# Minibinder design against a Halobacteriales DUF4326 domain-containing protein

Target: MTEKQTTLTGEIQTRLVNQRNTDAYDVDIGRADGGTSHMMNTEIGEPGWLGNPYPVSDYSREESIANYREDFLARVDQDEAFREAVEDLRGRTLACWCKPKPCHGDVILEYLRE

Starting minibinder: SEEELRQAMIDFIFDYIAEDEDAKDLPEIKLLKKGNLSFEELRKIYLKFREKYKEREARRRRRRQ

Predicted structure:
Amino acid sequence: MTEKQTTLTGEIQTRLVNQRNTDAYDVDIGRADGGTSHMMNTEIGEPGWLGNPYPVSDYSREESIANYREDFLARVDQDEAFREAVEDLRGRTLACWCKPKPCHGDVILEYLRE
Amino acid sequence: SEEELRQAMIDFIFDYIAEDEDAKDLPEIKLLKKGNLSFEELRKIYLKFREKYKEREARRRRRRQ
Repeated sequence: MTEKQTTLTGEIQTRLVNQRNTDAYDVDIGRADGGTSHMMNTEIGEPGWLGNPYPVSDYSREESIANYREDFLARVDQDEAFREAVEDLRGRTLACWCKPKPCHGDVILEYLRE
Repeated sequence: SEEELRQAMIDFIFDYIAEDEDAKDLPEIKLLKKGNLSFEELRKIYLKFREKYKEREARRRRRRQ
């Protein structure tokens, strides 16, 4: 079990890593079930619950991220359970397959820095 | 060198996955992360991903037209 991370100044720091490089992470933010399970169709906490519904294979990277941002922020605003689950990600290590390229994980980190 | 070629093949595969994360679920990816594949084993996986890349680029080209 990984503890929440803090900076040297005591600030809580959420991290985003590429699973290519490590198995040491707390939350997988990718799609699940061969790409069929994602943020818009998956129960909170189940595999795929933070996954991007807009794969870069079907959209430009910019369009994919922009669409995710719209849906993610709308859901955070409208769904208290989802918002609480997302807030609980603070200080955890999130895992993707895309970094250092931009991805939907950047949207989550941006939200949590606020 | 052989080491340089290995790294280039590995980078190609993971660059492909960065553009299509659903490929992460293929069993070959666990083997790649372990880092103990022979050159020929790695080359077989690389060639499979090279074919996936060609198919994806063909689909993208059709969509733009």

All structures and binding outcomes here are computed predictions, and none has been measured.

## The binder's contacts around target Trp97

Engineered into the starting design, the first baseline, K24F is predicted to loosen binding. Binder Lys24, on helix 2, hydrogen-bonds to the target's Arg31 backbone and lies against its Trp97. Phenylalanine cannot donate a side-chain hydrogen bond, which may explain why the mutant has no reliable placement.

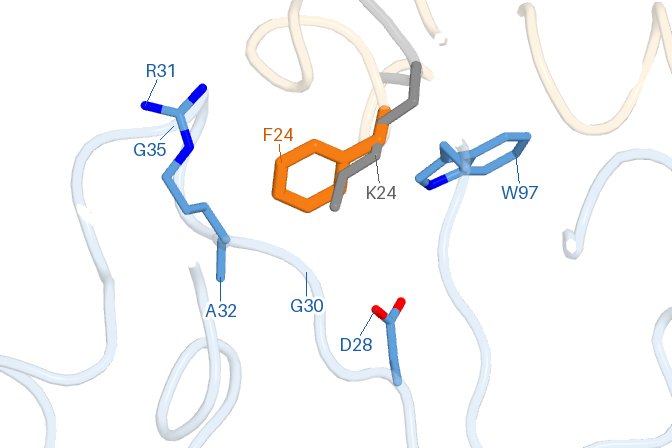
K24F near target Arg31 and Trp97, with the old side chain gray, the new one orange and target residues blue. These views use one predicted model apiece and draw its polar contacts as dashes; the discussion ignores those that don't recur across predictions.

The next edit is I29F, on helix 3, and the computed verdict is stabilizing. Both side chains touch target Trp97, but an aromatic ring plausibly fits the indole better. Binder Glu21, Asp22 and Asp25 gain packing against target Gly30, Gly35 and Gly34 respectively, while binder Lys33 loses its bonds to target Gln19 and Asp23. This mutant becomes the baseline.

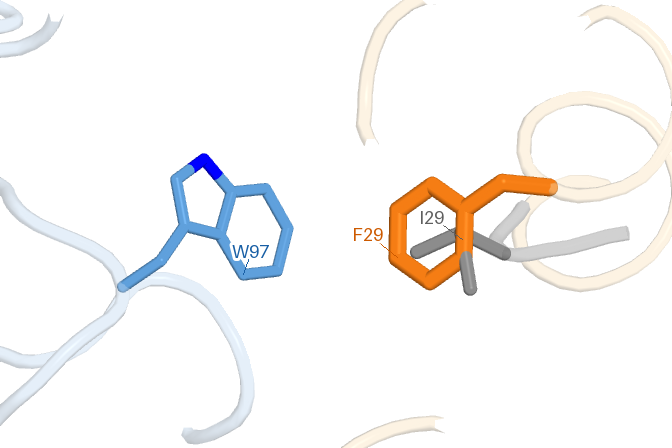
I29F beside target Trp97.

For predicted binding, the combination of F14Y, D25Y, F29I and K33M is harmful. Binder Phe14, Phe29 and Lys33 all rest on target Trp97, and Asp25 hydrogen-bonds to the target's Gly34 backbone. The mutant undoes the previous edit while altering the other three contacts, so its uncertain docking has no single identifiable cause.

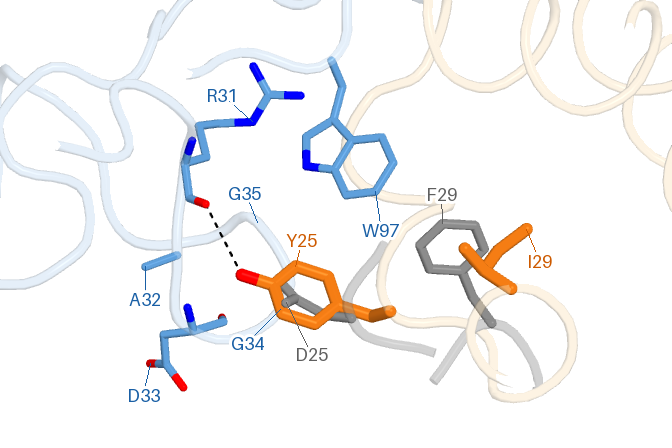
D25Y and F29I with target Arg31 to Gly35 and Trp97.

Pairing F14L with E21I brings a large predicted loss in complex formation. Binder Phe14, on helix 1, packs against target Arg20 and Trp97, while Glu21, on helix 2, hydrogen-bonds to the target's Arg31 backbone. Losing the ring, the carboxylate or both could account for the lack of a convincing complex.

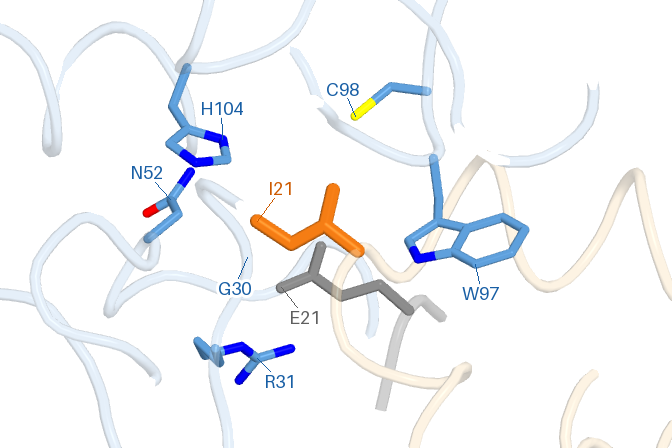
E21I among target residues including Gly30, Arg31 and Trp97.

The A18V, K24R mutant should bind far less tightly than the baseline. Binder Ala18 only grazes target Arg61, Trp97 and Cys98, and valine adds branched, nonpolar bulk there. Arginine keeps the charge of Lys24, but its broader tip may fit poorly at the target's Arg31 backbone. No dependable model emerges to test either idea.

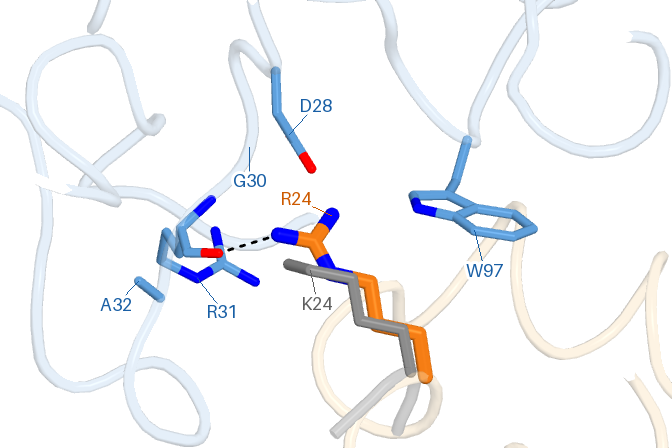
K24R near target Gly30, Arg31 and Trp97.

## Target Arg20, Trp97 and the Val56 to Asp58 loop

Introduced together, F14V, R56Q, R60I and R63Q are predicted to loosen binding sharply, leaving the binder's position unresolved. Valine offers target Arg20 and Trp97 much less surface than Phe14 does. On binder helix 4, Arg56 merely brushes target Ser57, but Arg60 and Arg63 hydrogen-bond to the backbone of target Val56 and Ser57. Two separate patches are therefore disturbed at once.

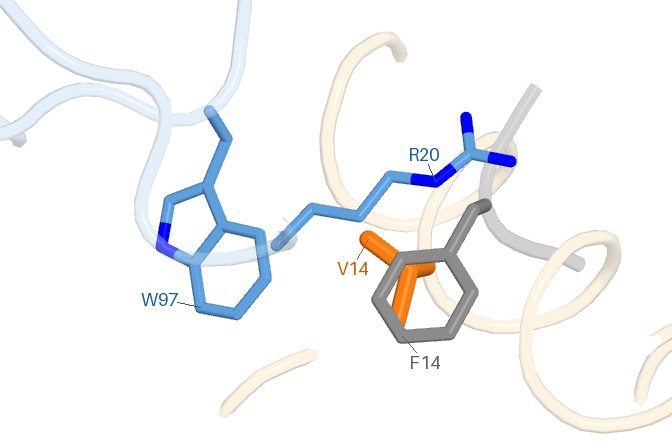
F14V with target Arg20 and Trp97.

For F14L with F29T, the computed verdict is strongly destabilizing. Both binder phenylalanines pack against target Trp97, and their replacements are smaller and nonaromatic. The mutant cannot be docked with confidence, consistent with a need to cover the indole, though the two edits cannot be separated.

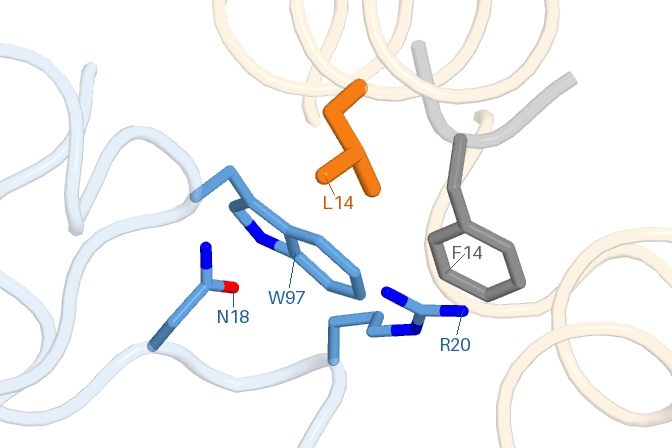
F14L with target Asn18, Arg20 and Trp97.

F29Y combined with R63E is very harmful to predicted binding. Tyrosine adds a hydroxyl to the ring that meets target Trp97. Glutamate removes binder Arg63's hydrogen bond to the target's Ser57 backbone and puts negative charge by target Asp58. Repulsion is a plausible cause, but without a trustworthy complex the tyrosine cannot be cleared.

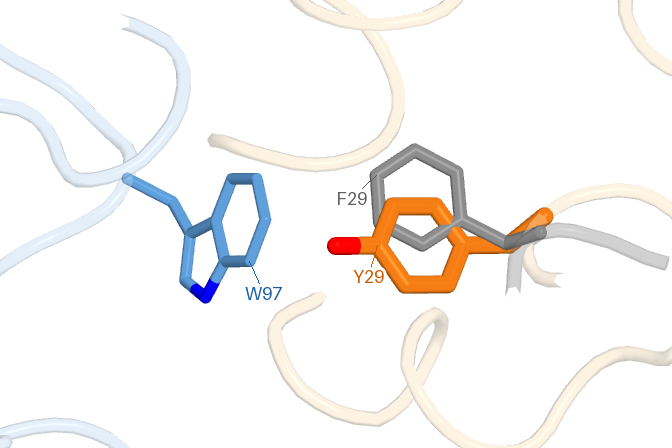
F29Y beside target Trp97.

## The binder's acidic side chains

With D11E, F14L, E19K and D25N, the expected consequence is a large loss of binding. Binder Asp11 forms a salt bridge with target Arg20, and Glu19 with target Arg61 and Lys101, where an incoming lysine would face like charges. The mutant also gives up the Phe14 ring and the Asp25 charge, and finds no well-defined binding mode.

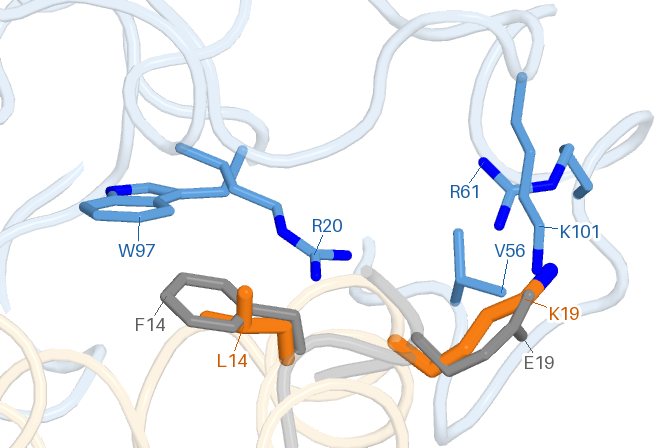
E19K and F14L laid onto the earlier design's pose, near target Arg20, Arg61, Trp97 and Lys101.

The F14E, D25Y mutant should bind much less tightly than the baseline. Glutamate could in principle pair with target Arg20, but it is a poor substitute for a ring against target Trp97. Tyrosine puts bulk where binder Asp25 fits against the target's Gly34 backbone. Either edit could explain the unsettled placement.

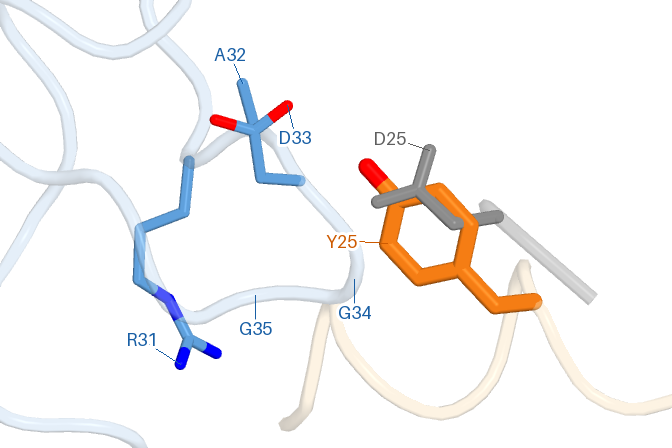
D25Y along the target loop from Arg31 to Gly35.

Built into the baseline, D11N, I17F, E21Q and D25I are predicted to weaken binding greatly, with no credible complex. Three binder carboxylates disappear: one paired with target Arg20, and two at the backbone of target Arg31 and Gly34. Binder Ile17 also grows where it meets target Trp97, so crowding and lost polar contacts are both candidates.

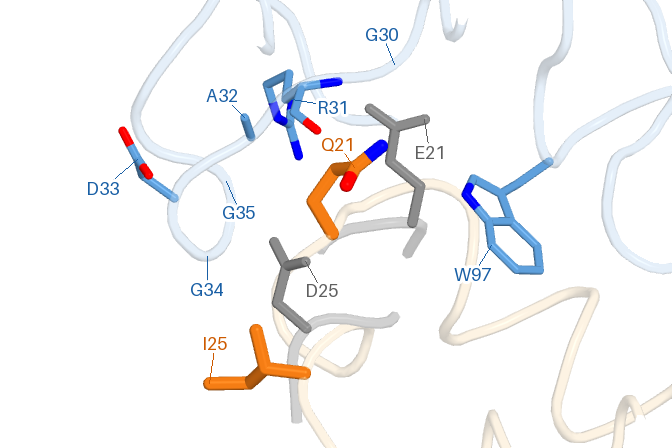
E21Q and D25I with target Gly30 to Gly35 and Trp97.

The next mutant carries F14E, E19W, E21D and F29R, and the modelled verdict is severely destabilizing. Charges replace two rings on target Trp97, tryptophan removes the salt bridges to target Arg61 and Lys101, and aspartate shortens the reach toward the target's Arg31 backbone. Any of these might explain the doubtful docking.

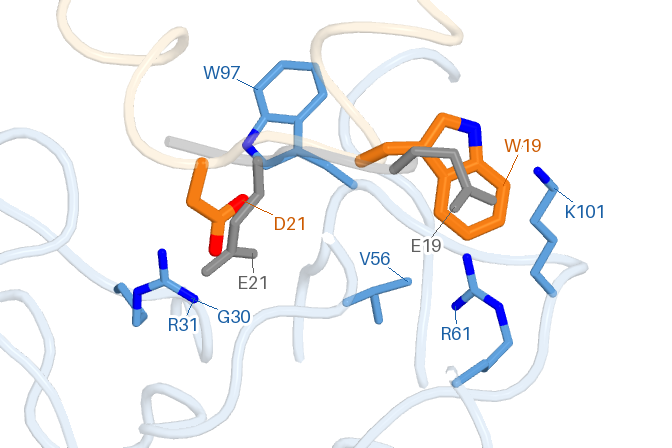
E19W and E21D laid onto the earlier design's pose, near target Arg31, Arg61 and Lys101.

## Target Arg61, Lys101 and the interface margins

For predicted binding, A18E with K34N, Y53K and R59K is beneficial. Where binder Ala18 made only glancing contact, Glu18 forms salt bridges with target Arg61 and Lys101 and packs against Cys98 and Lys101. Binder Asp15 also gains a salt bridge to target Arg20. The other edited positions have no steady target contact, so Glu18 is the likeliest contributor, although it is not tested alone. All four edits enter the baseline.

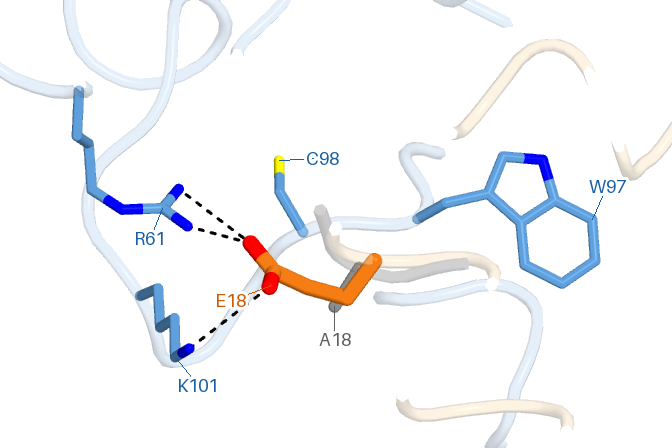
A18E with target Arg61, Trp97, Cys98 and Lys101.

L32F and R63K together give a computed gain in complex formation. Binder position 32, on helix 3, makes no lasting target contact with either side chain. Position 63 stays positive and trades a faint touch on target Ser57 for one on Asp58. These contacts do not explain the gain, and both edits are carried forward.

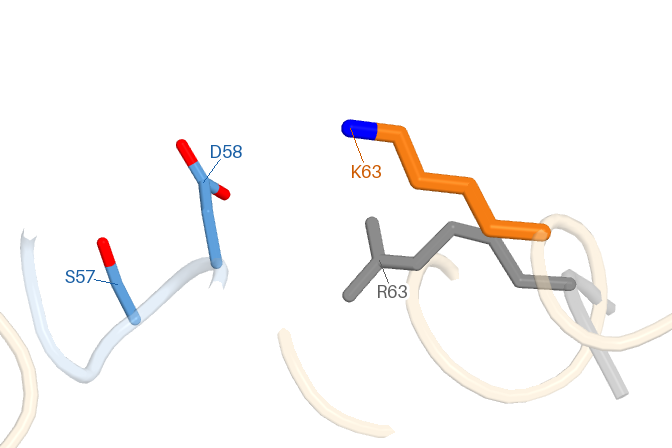
R63K near target Ser57 and Asp58.

The K48I, A58K mutant should bind less tightly than the baseline. Neither of these helix 4 positions holds a steady contact with the target, before or after. Yet binder Glu18 loses its packing on target Cys98, and Glu21 its packing on target Arg31, suggesting an indirect shift in how the binder sits. The baseline stays unchanged.

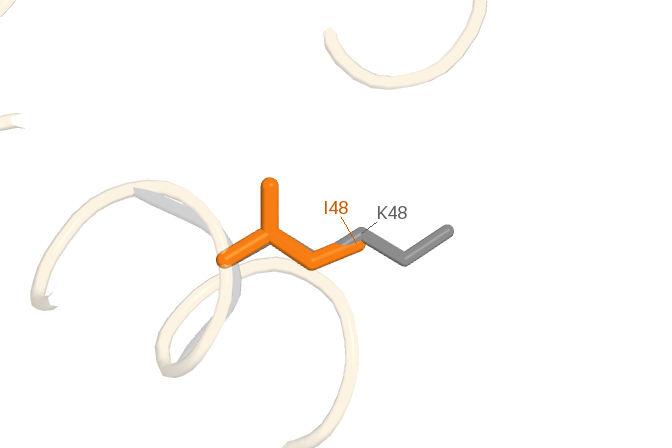
K48I, with no target residue close enough to be drawn.

## Target Trp97 and the Gly30 to Gly35 loop

Added to the baseline, K33M and R56M are predicted to tighten binding. Binder Lys33, which by now has regained its salt bridge to target Asp23, also touches Trp97. Methionine keeps only the Trp97 contact, which may suit its nonpolar chain, while binder position 56 stays out of steady contact. Binder Glu19, Asp22 and Lys63 gain hydrogen bonds to the backbone of target Ser57, Gly35 and Asp58 respectively. Both edits are kept. K33M also appeared in an earlier mutant predicted to bind less well, a reminder that a combination's outcome does not judge each edit.

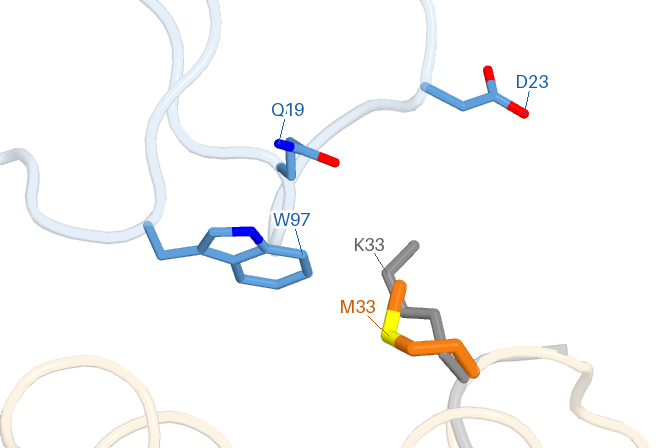
K33M with target Gln19, Asp23 and Trp97.

For E21F with D25I, the computed verdict is strongly destabilizing. Binder Glu21 hydrogen-bonds to the backbone of target Arg31, and Asp25 to that of target Asp33 and Gly34. Hydrophobic side chains cannot make these bonds, which probably explains why the mutant has no dependable placement.

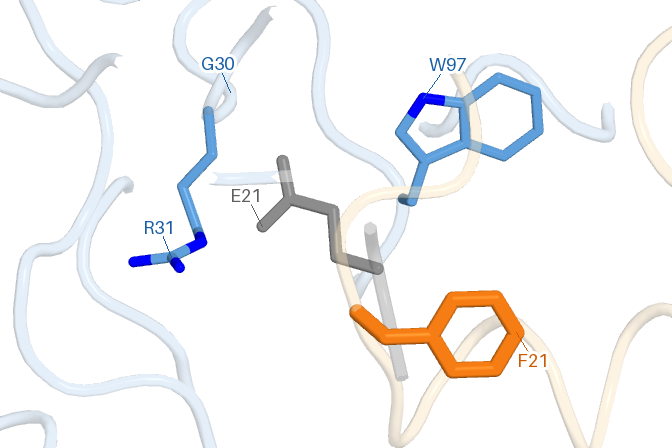
E21F laid onto the earlier design's pose, near target Gly30, Arg31 and Trp97.

## What the target wants from a binder

The best design overall carries A18E, I29F, L32F, K33M, K34N, Y53K, R56M, R59K and R63K. It has a confidently modelled interface and is predicted to bind far better than the starting design.

Final minibinder: SEEELRQAMIDFIFDYIEEDEDAKDLPEFKLFMNGNLSFEELRKIYLKFREKKKEMEAKRRRKRQ

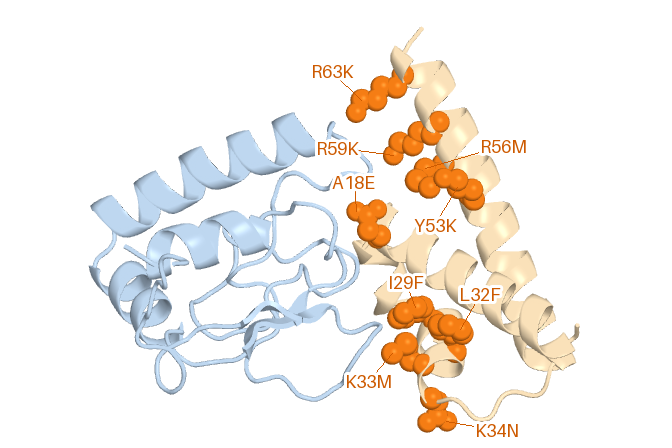
The whole final complex, with the target pale blue, the binder pale orange and side chains that differ from the start as orange spheres.

The predictions favor covering target Trp97 with binder Phe14, Ile17, Phe29 and Met33, together with the chain of Lys24. Phenylalanine at 29 is the only gain traced to a single edit. Every mutant replacing Phe14 fares worse, though always alongside other edits.

Around this core, the models favor acidic binder residues facing the target's positive charges: Asp11 and Asp15 at Arg20, Glu18 at Arg61 and Lys101, and Asp22 at Arg31. The target's loop backbones appear to want polar partners. Binder Glu21, Asp22, Lys24 and Asp25 serve the Gly30 to Gly35 loop, while Arg60, Lys63 and the Glu19 backbone serve Val56 to Asp58.

The predictions argue against phenylalanine at binder position 24. Less directly, since these edits come in combinations, they discourage smaller or charged residues at 14 and 29, hydrophobic ones at 21 and 25, positive charge at 19 and negative charge at 63.